Designing a minibinder for a PadR family regulator

The target, a DNA-binding PadR family transcriptional regulator: MISMKKTPPYRQQEPLDSDKPRPAAMGGKEHCLGGRKHRRERMFDSADIRLLIMHFLAQGPAHGYELIKAIQELSKGEYTPSASIVYPNLTFLEEQGMASPVYDGAGKKQYRLTEEGQSLLDVQRGNLNGIIDRLYSMAILSNNRSIPEMQRAINNIRTALNLRLAKGKISQQALYNIIDALDNAAKEIERS

The starting binder, 64 residues long: SSESRKERIKRAFRREMREGKREMKELVREARAAGKKIDEKKMERRFDEMADYPEKELDELLAQ

A model of the two together, with the target as the first chain:
């Protein structure tokens, strides 16, 4: 029996009853240009999760919780899917014949990828690679935003903007000057 | 609170599994709209079986 390389860590983010708000990379606001703000906001949809599940099952039989840990480790800890999305998608894969039960030495249910599941994974290899690239990009972004000089610069702009806007009614000329400064900074950042 | 750590973990897990059943119903709706045959009761039984963890494994799963 081929087991997962190691027991994946459980998804730690987003316990629904946490006292603390989840840290948001964007300061707790939705800033998706292009109108991607919908009723649900998820980093990966169910189709993405199913591909990740099949990817790990192709490496060997796994319990449902091991799949959560494997995805977390693949993202270097930046993304931990909830059991509330992984488990229903795993049962969906079983219902569709893409995964099949097998029992470990303690009688606990594991899943293996079926031949049909492997075929679907192979057809979807390009989409899977894109998902893996997105997971790696999350880790890179998180690391770069954690650089202290980067954090200081971002906070300086945030503070300057907030202090200016709090002074009172803003003139039309001051407004345009602020907008021009922000637009120019964005252009310079894009050319870095 | 006088609630034990184990009871807090169990309550959080049950809430997460309730959310999981809602997600499963979304998957069923999407699949049926795509013309797939789905036995929803069978899926629900499979989900419930998967969610039945031993207490120790549940502690590891939630305690990170």
């Amino acid at each position: 029996m081929i087991s997962m390389k190691k027991t994946p860590p459980y998804r730690q983010q987003e316990p629904l009853d946490s006292d603390k708000p989840r840290p948001a990379a964007m300061g707790g606001k939705e800033h998706c240009l292009g109108g991607r703000k919908h009723r649900r906001e998820r980093m990966f949809d169910s189709a993405d999760i199913r591909l990740l599940i099949m990817h790990f099952l192709a490496q060997g039989p796994a319990h449902g919780y091991e799949l959560i840990k494997a995805i977390q480790e693949l993202s270097k800890g930046e993304y931990t899917p909830s059991a509330s999305i992984v488990y229903p998608n795993l049962t969906f894969l079983e219902e569709q014949g893409m995964a099949s039960p097998v029992y470990d030495g303690a009688g606990k249910k594991q899943y293996r990828l079926t031949e049909e599941g492997q075929s679907l994974l192979d057809v979807q290899r390009g989409n899977l690679n894109g998902i893996i690239d997105r997971l790696y990009s999350m880790a890179i972004l998180s690391n770069n935003r954690s650089i202290p000089e980067m954090q200081r610069a971002i906070n300086n702009i945030r503070t300057a903007l907030n202090l200016r806007l709090a002074k009172g009614k803003i003139s039309q000329q001051a407004l345009y000057n602020i907008i021009d400064a922000l637009d120019n900074a964005a252009k310079e950042i894009e050319r870095s | 609170s006088s609630e034990s750590r184990k009871e807090r973990i169990k309550r959080a897990f049950r809430r997460e599994m309730r959310e999981g059943k809602r997600e499963m119903k979304e998957l069923v709706r999407e699949a049926r709209a795509a013309g797939k045959k789905i036995d929803e009761k069978k899926m629900e039984r499979r989900f419930d079986e998967m969610a039945d963890y031993p207490e120790k494994e549940l502690d590891e799963l939630l305690a990170q």

The site is mainly helical. It includes the target's hydrophobic Y87, P88 and F92, its polar S84, N89 and T91, and its acidic E94 and E95, with K108 and K109 on a strand. The binder presents two helices joined by a loop. All structures and outcomes here come from computation, with no laboratory measurement behind them. Each step mutates the working design, the best binder so far, and is judged against it.

1. The binder's P54, in helix 2, has no lasting contact with the target. Does P54->L make a better or a worse binder? A better one, by prediction, so L54 enters the working design. The leucine rests against the target's Y87, and the binder shifts: its Y53 gains contact with the target's K109, while its M17 leaves the target's A83 and Y87. Leucine probably helps by covering the aromatic ring, and it also suits a helix better than proline.

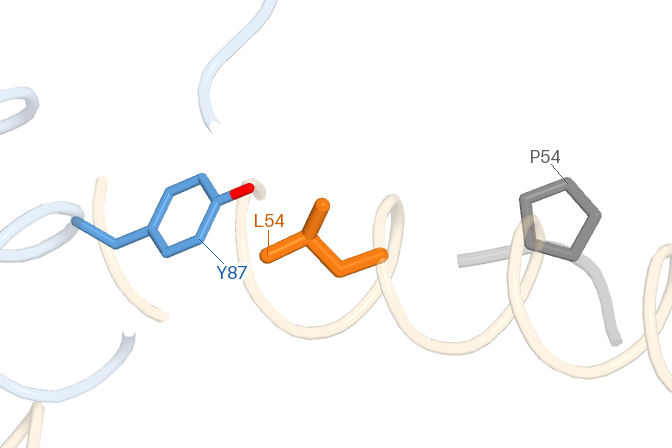
P54->L beside the target's Y87, with the old binder laid onto the new pose, the old side chain gray, the new one orange and target residues blue. Throughout, dashed lines are the polar contacts of just the one model drawn; the description keeps to bonds found in a majority of the models.

2. The binder's Y53, in helix 2, lies against the target's K109 and hydrogen-bonds to its backbone. Could Y53->H weaken the interaction? Yes, it is predicted to, and Y53 stays. Histidine only grazes the target's Y103, and the salt bridge from binder E57 to target K108 disappears. The shorter side chain probably cannot reach the backbone as tyrosine does.

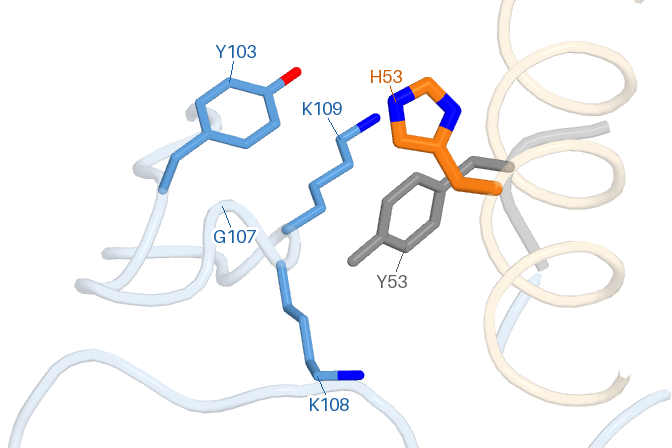
Y53->H with the target's Y103, K108 and K109.

3. The binder's F47, in helix 2, sits against the target's Y87 and P88. Is binding diminished in the F47->Y variant? No, predicted binding is enhanced, and Y47 is carried forward. Tyrosine keeps the same partners, and binder E23 gains a salt bridge to target R42. The ring evidently still fits, but the contacts do not show why its hydroxyl helps.

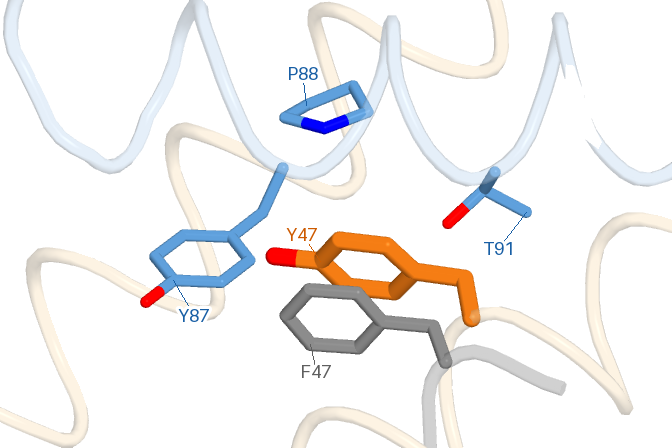
F47->Y with the target's Y87, P88 and T91.

4. In the binder's loop, I38 brushes the target's F92 and Q96. Is I38->V a change for better or worse? Neither; predicted binding stays comparable, and I38 remains. Valine brushes only Q96, and binder R46 loses touch with target T91. Such light contacts seem to contribute little.

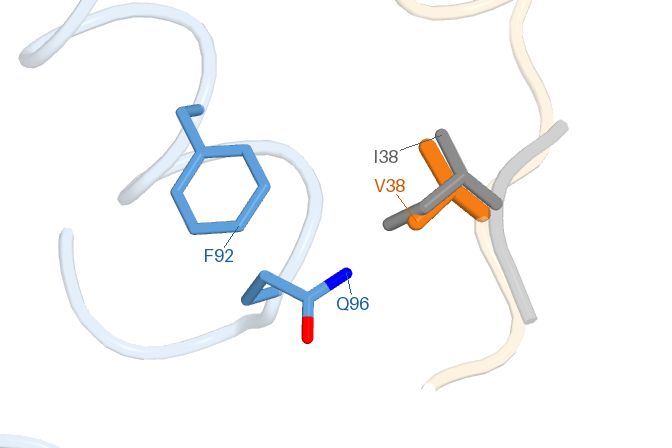
I38->V with the target's F92 and Q96.

5. The binder's R32, in helix 1, makes no persistent target contact. Could R32->K weaken the interaction? Unlikely; it is expected to stay similar, and the working design is unchanged. Lysine also stays clear of the target and keeps the positive charge, which probably explains the indifference.

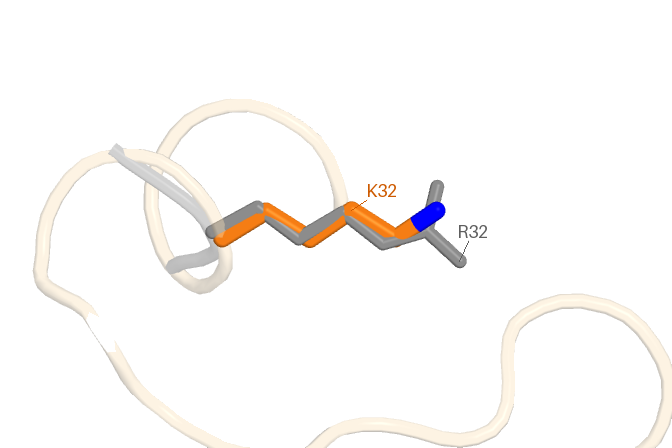
R32->K, with the old binder laid onto the new pose and no target residue near enough to draw.

6. The binder's M43, in helix 2, nestles against the target's T91, F92 and E95. Is binding diminished with M43->H? Yes, predicted binding falls sharply, so the mutation is dropped. Histidine loses T91, keeps F92 and E95, and hydrogen-bonds to the target's Q96, while binder M24 settles onto target P88, T91 and F92. A rigid, polar ring may suit this partly hydrophobic spot poorly, despite the new contacts.

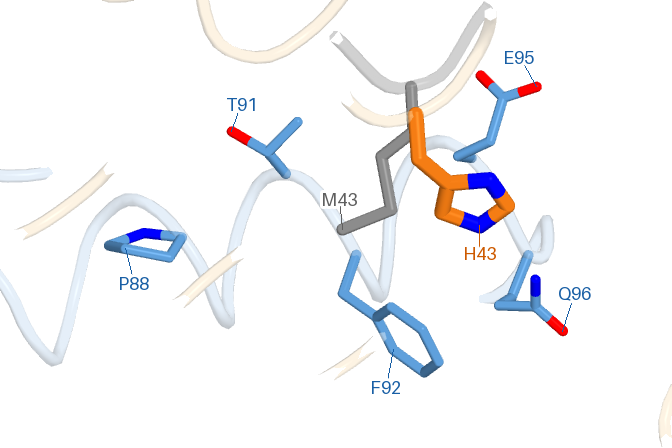
M43->H with the target's T91, F92, E95 and Q96.

7. In binder helix 2, R46 touches the target's T91 and forms salt bridges with E94 and E95, Y47 meets its Y87 and P88, and L54 meets Y87. Do R46->E, Y47->F and L54->M together make a better or a worse binder? A far worse one is predicted, and none is kept. E46 sits near the like-charged target E94, F47 retains only P88, and M54 still reaches Y87. The binder shifts, and its Y53 loses the target's K109. Charge repulsion is a plausible cause, but this step also undoes the gain of step 3, and the blame cannot be divided.

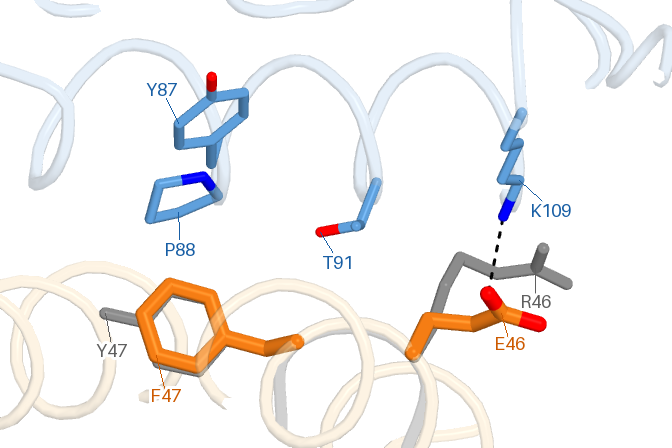
R46->E and Y47->F with the target's Y87, P88, T91 and K109, the old binder laid onto the new pose.

8. D39, in the binder's loop, just reaches the target's E95. Could D39->N weaken the interaction? Unlikely; the computed result is similar, and D39 stays. Asparagine is equally marginal, while binder K42 and R46 lose their close contacts with target E95 and T91, respectively. The charge at 39 may be too peripheral to matter.

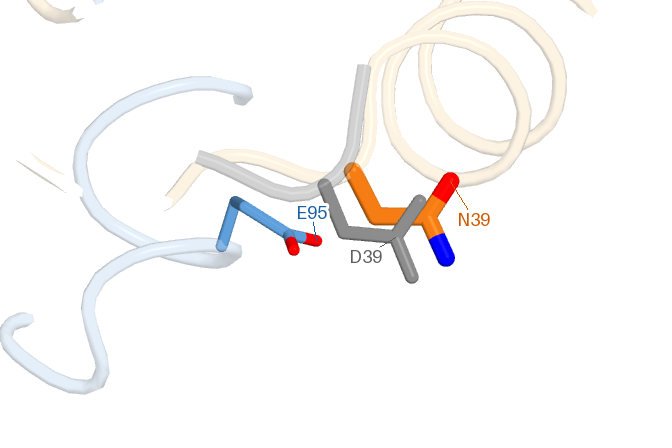
D39->N with the target's E95.

9. The binder's L27, in helix 1, lies against the target's P88, N89 and F92. Is binding diminished by L27->I? No, modelled binding is about the same, and L27 is retained. Isoleucine keeps those partners and adds the target's S46. Either hydrophobic shape appears to cover this patch adequately.

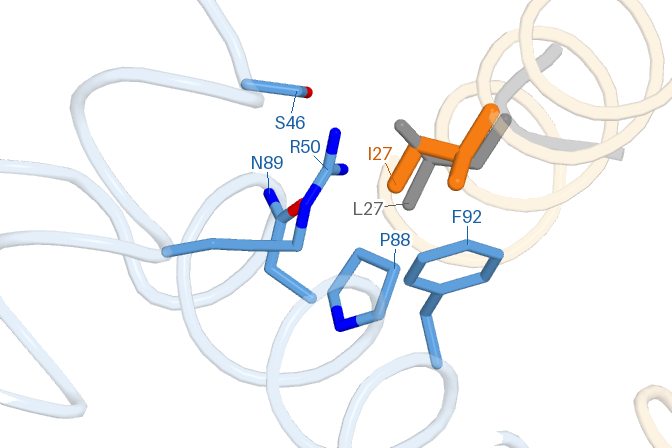
L27->I with the target's S46, P88, N89 and F92.

10. In binder helix 1, E23 forms a salt bridge with the target's R42, hydrogen-bonds to S46 and touches I85 and P88, while M24 skims P88. Binder M43 still meets the target's T91, F92 and E95. Do E23->K, M24->L and M43->A give a better or a worse binder? A better one is predicted, and all three join the working design. K23 keeps only P88 and A43 only E95, but L24 now covers P88, T91 and F92. Binder Y47 gains target T91 and binder E19 gains target S84, while binder L27 leaves P88. Leucine may take over the surface that the small alanine vacates, though no mutation can be credited alone.

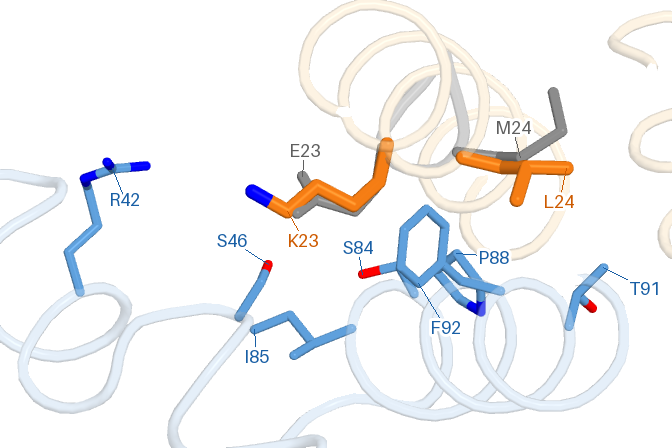
E23->K and M24->L with the target's R42, S46, P88, T91 and F92.

11. The binder's R46 leans on the target's E94 and pairs its charge with E94 and E95. Could R46->Y weaken the interaction? Unlikely; it is predicted to stay similar, and R46 remains. Tyrosine lies against both glutamates, the backbone of the binder's loop hydrogen-bonds to target E95 and Q96, and binder L24 loses target F92. The salt bridges seem replaceable, perhaps because exposed ion pairs compete with water.

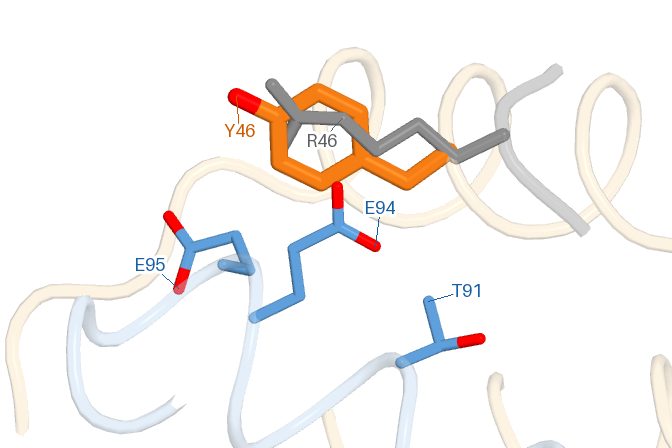
R46->Y with the target's T91, E94 and E95.

12. The binder's E16, in helix 1, hydrogen-bonds to the side chain and backbone of the target's S84. Its loop residue I38 now rests on target F92, and its E60, in helix 2, forms a salt bridge with target K108. Is binding diminished by E16->D, I38->S and E60->R together? No, predicted binding is roughly unchanged, and none is adopted. D16 hardly reaches S84, and R60 sits near the like-charged K108, but S38 and the loop backbone make new hydrogen bonds to the target's E95 and Q96. Gains may offset losses, or these contacts may all be minor.

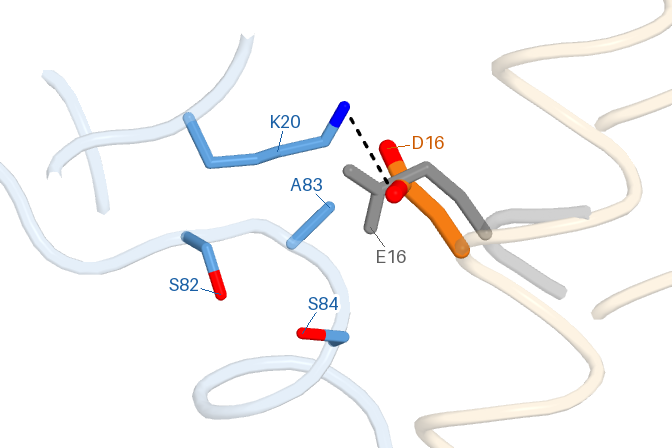
E16->D with the target's S82, A83 and S84.

13. The binder's G20, in helix 1, makes faint contact with the target's S84 and P88. Does G20->S make a better or a worse binder? A much worse one, by prediction, so glycine stays. Serine presses against both residues, binder K23 gains a hydrogen bond to target S46, and binder E19 loses S84. The helix probably passes so close here that even a small side chain crowds the fit.

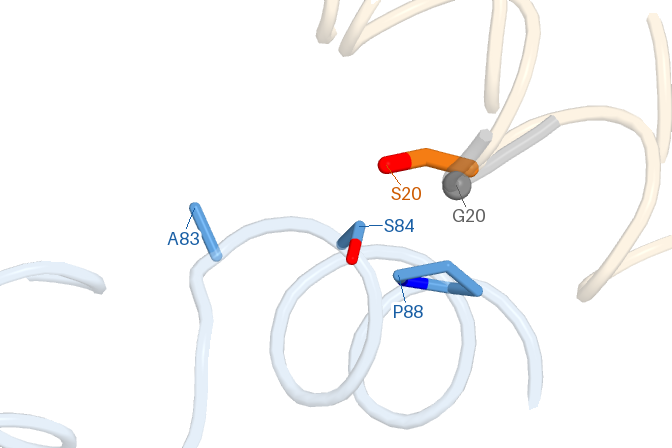
G20->S with the target's A83, S84 and P88.

14. The binder's R46 still pairs with the target's E94 and E95. Could R46->V weaken the interaction? Unlikely; the modelled interaction is comparable, and the working design stands. Valine touches the target's T91, and binder K42 forms a salt bridge with E95, which binder A43 no longer contacts. Together with step 11, this suggests that position 46 does not need a positive charge.

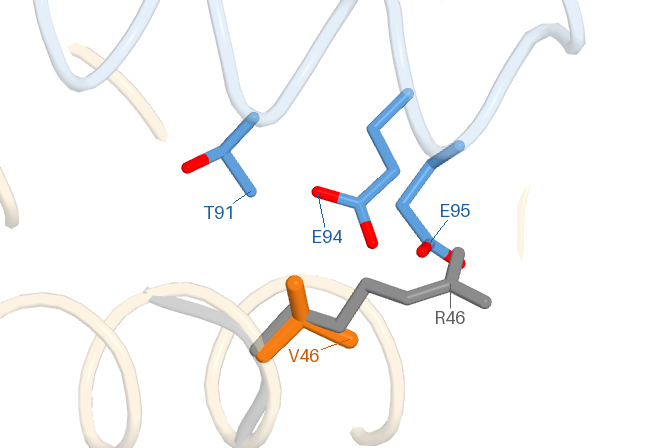
R46->V with the target's T91, E94 and E95.

15. In binder helix 1, L24 covers the target's P88, T91 and F92, and V28 grazes F92. In helix 2, M50 rests on the target's Y87. Is binding diminished by L24->W, V28->I and M50->V together? Yes, predicted binding drops greatly, and all are discarded. The variant cannot be placed reliably on the target, so its contacts are unknown. Tryptophan may be too bulky, or valine too short to reach Y87, but the effects are not separated.

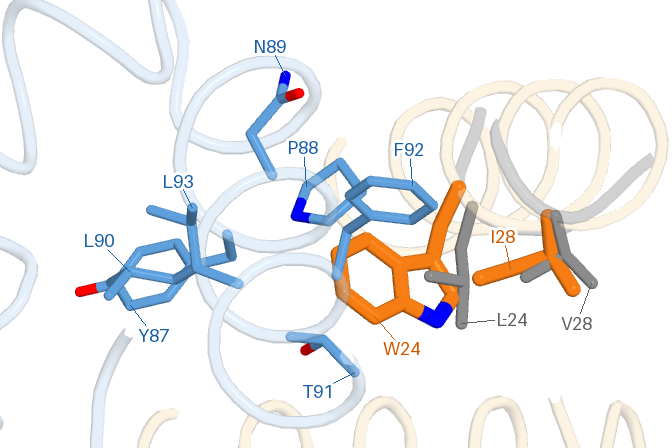
L24->W and V28->I near the target's P88, T91 and F92, with the variant laid onto the earlier design's pose.

16. The binder's Y47 spans the target's Y87, P88 and T91. Does Y47->I make a better or a worse binder? A far worse one is predicted, and Y47 stays. No trustworthy bound arrangement emerges. Since phenylalanine also sits here in step 3, the position probably needs a broad aromatic ring, which branched isoleucine cannot supply.

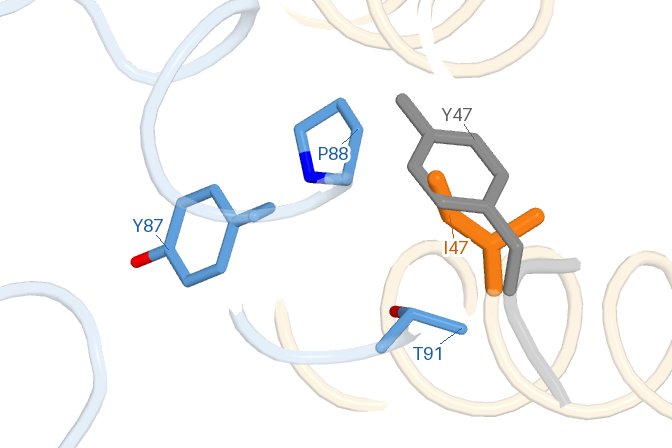
Y47->I with the target's Y87, P88 and T91.

The best design overall is the one from step 10, carrying E23->K, M24->L, M43->A, F47->Y and P54->L. It is predicted to bind far better than the starting binder, with a confidently modelled interface.

Its sequence: SSESRKERIKRAFRREMREGKRKLKELVREARAAGKKIDEKKAERRYDEMADYLEKELDELLAQ

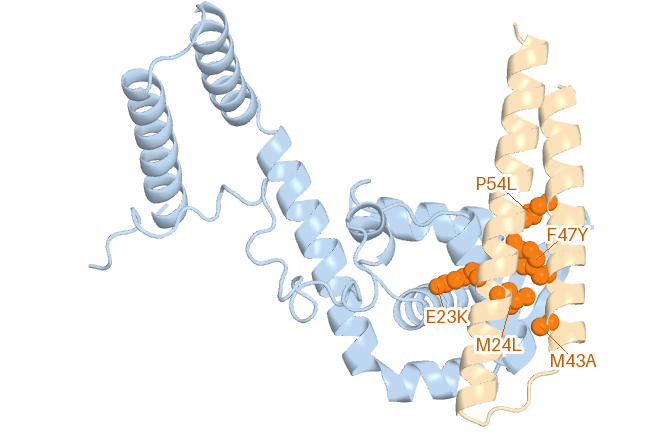
The final complex, with the target pale blue, the binder pale orange and the side chains that differ from the start as orange spheres.

The predictions favor a binder that covers the target's Y87, P88, T91 and F92 with well-fitted, largely hydrophobic side chains. On the binder, that means an aromatic at 47, preferably tyrosine, leucine at 54, and leucine or isoleucine at 27. The best design also has M50 against the target's Y87 and combines L24 with K23 and a small A43, though these are untested singly. Tyrosine at 53 is favored for reaching the target's K109 backbone, and glycine at 20 for a close approach to its S84 and P88. Binder positions 32, 38, 39 and 46 tolerate the substitutions tried singly, and salt bridges appear secondary.

The predictions argue against serine at binder position 20, histidine at 43 or 53, and isoleucine at 47. Glutamate at 46, beside the target's E94, and tryptophan at 24 are suspect too, but each appears only alongside other mutations.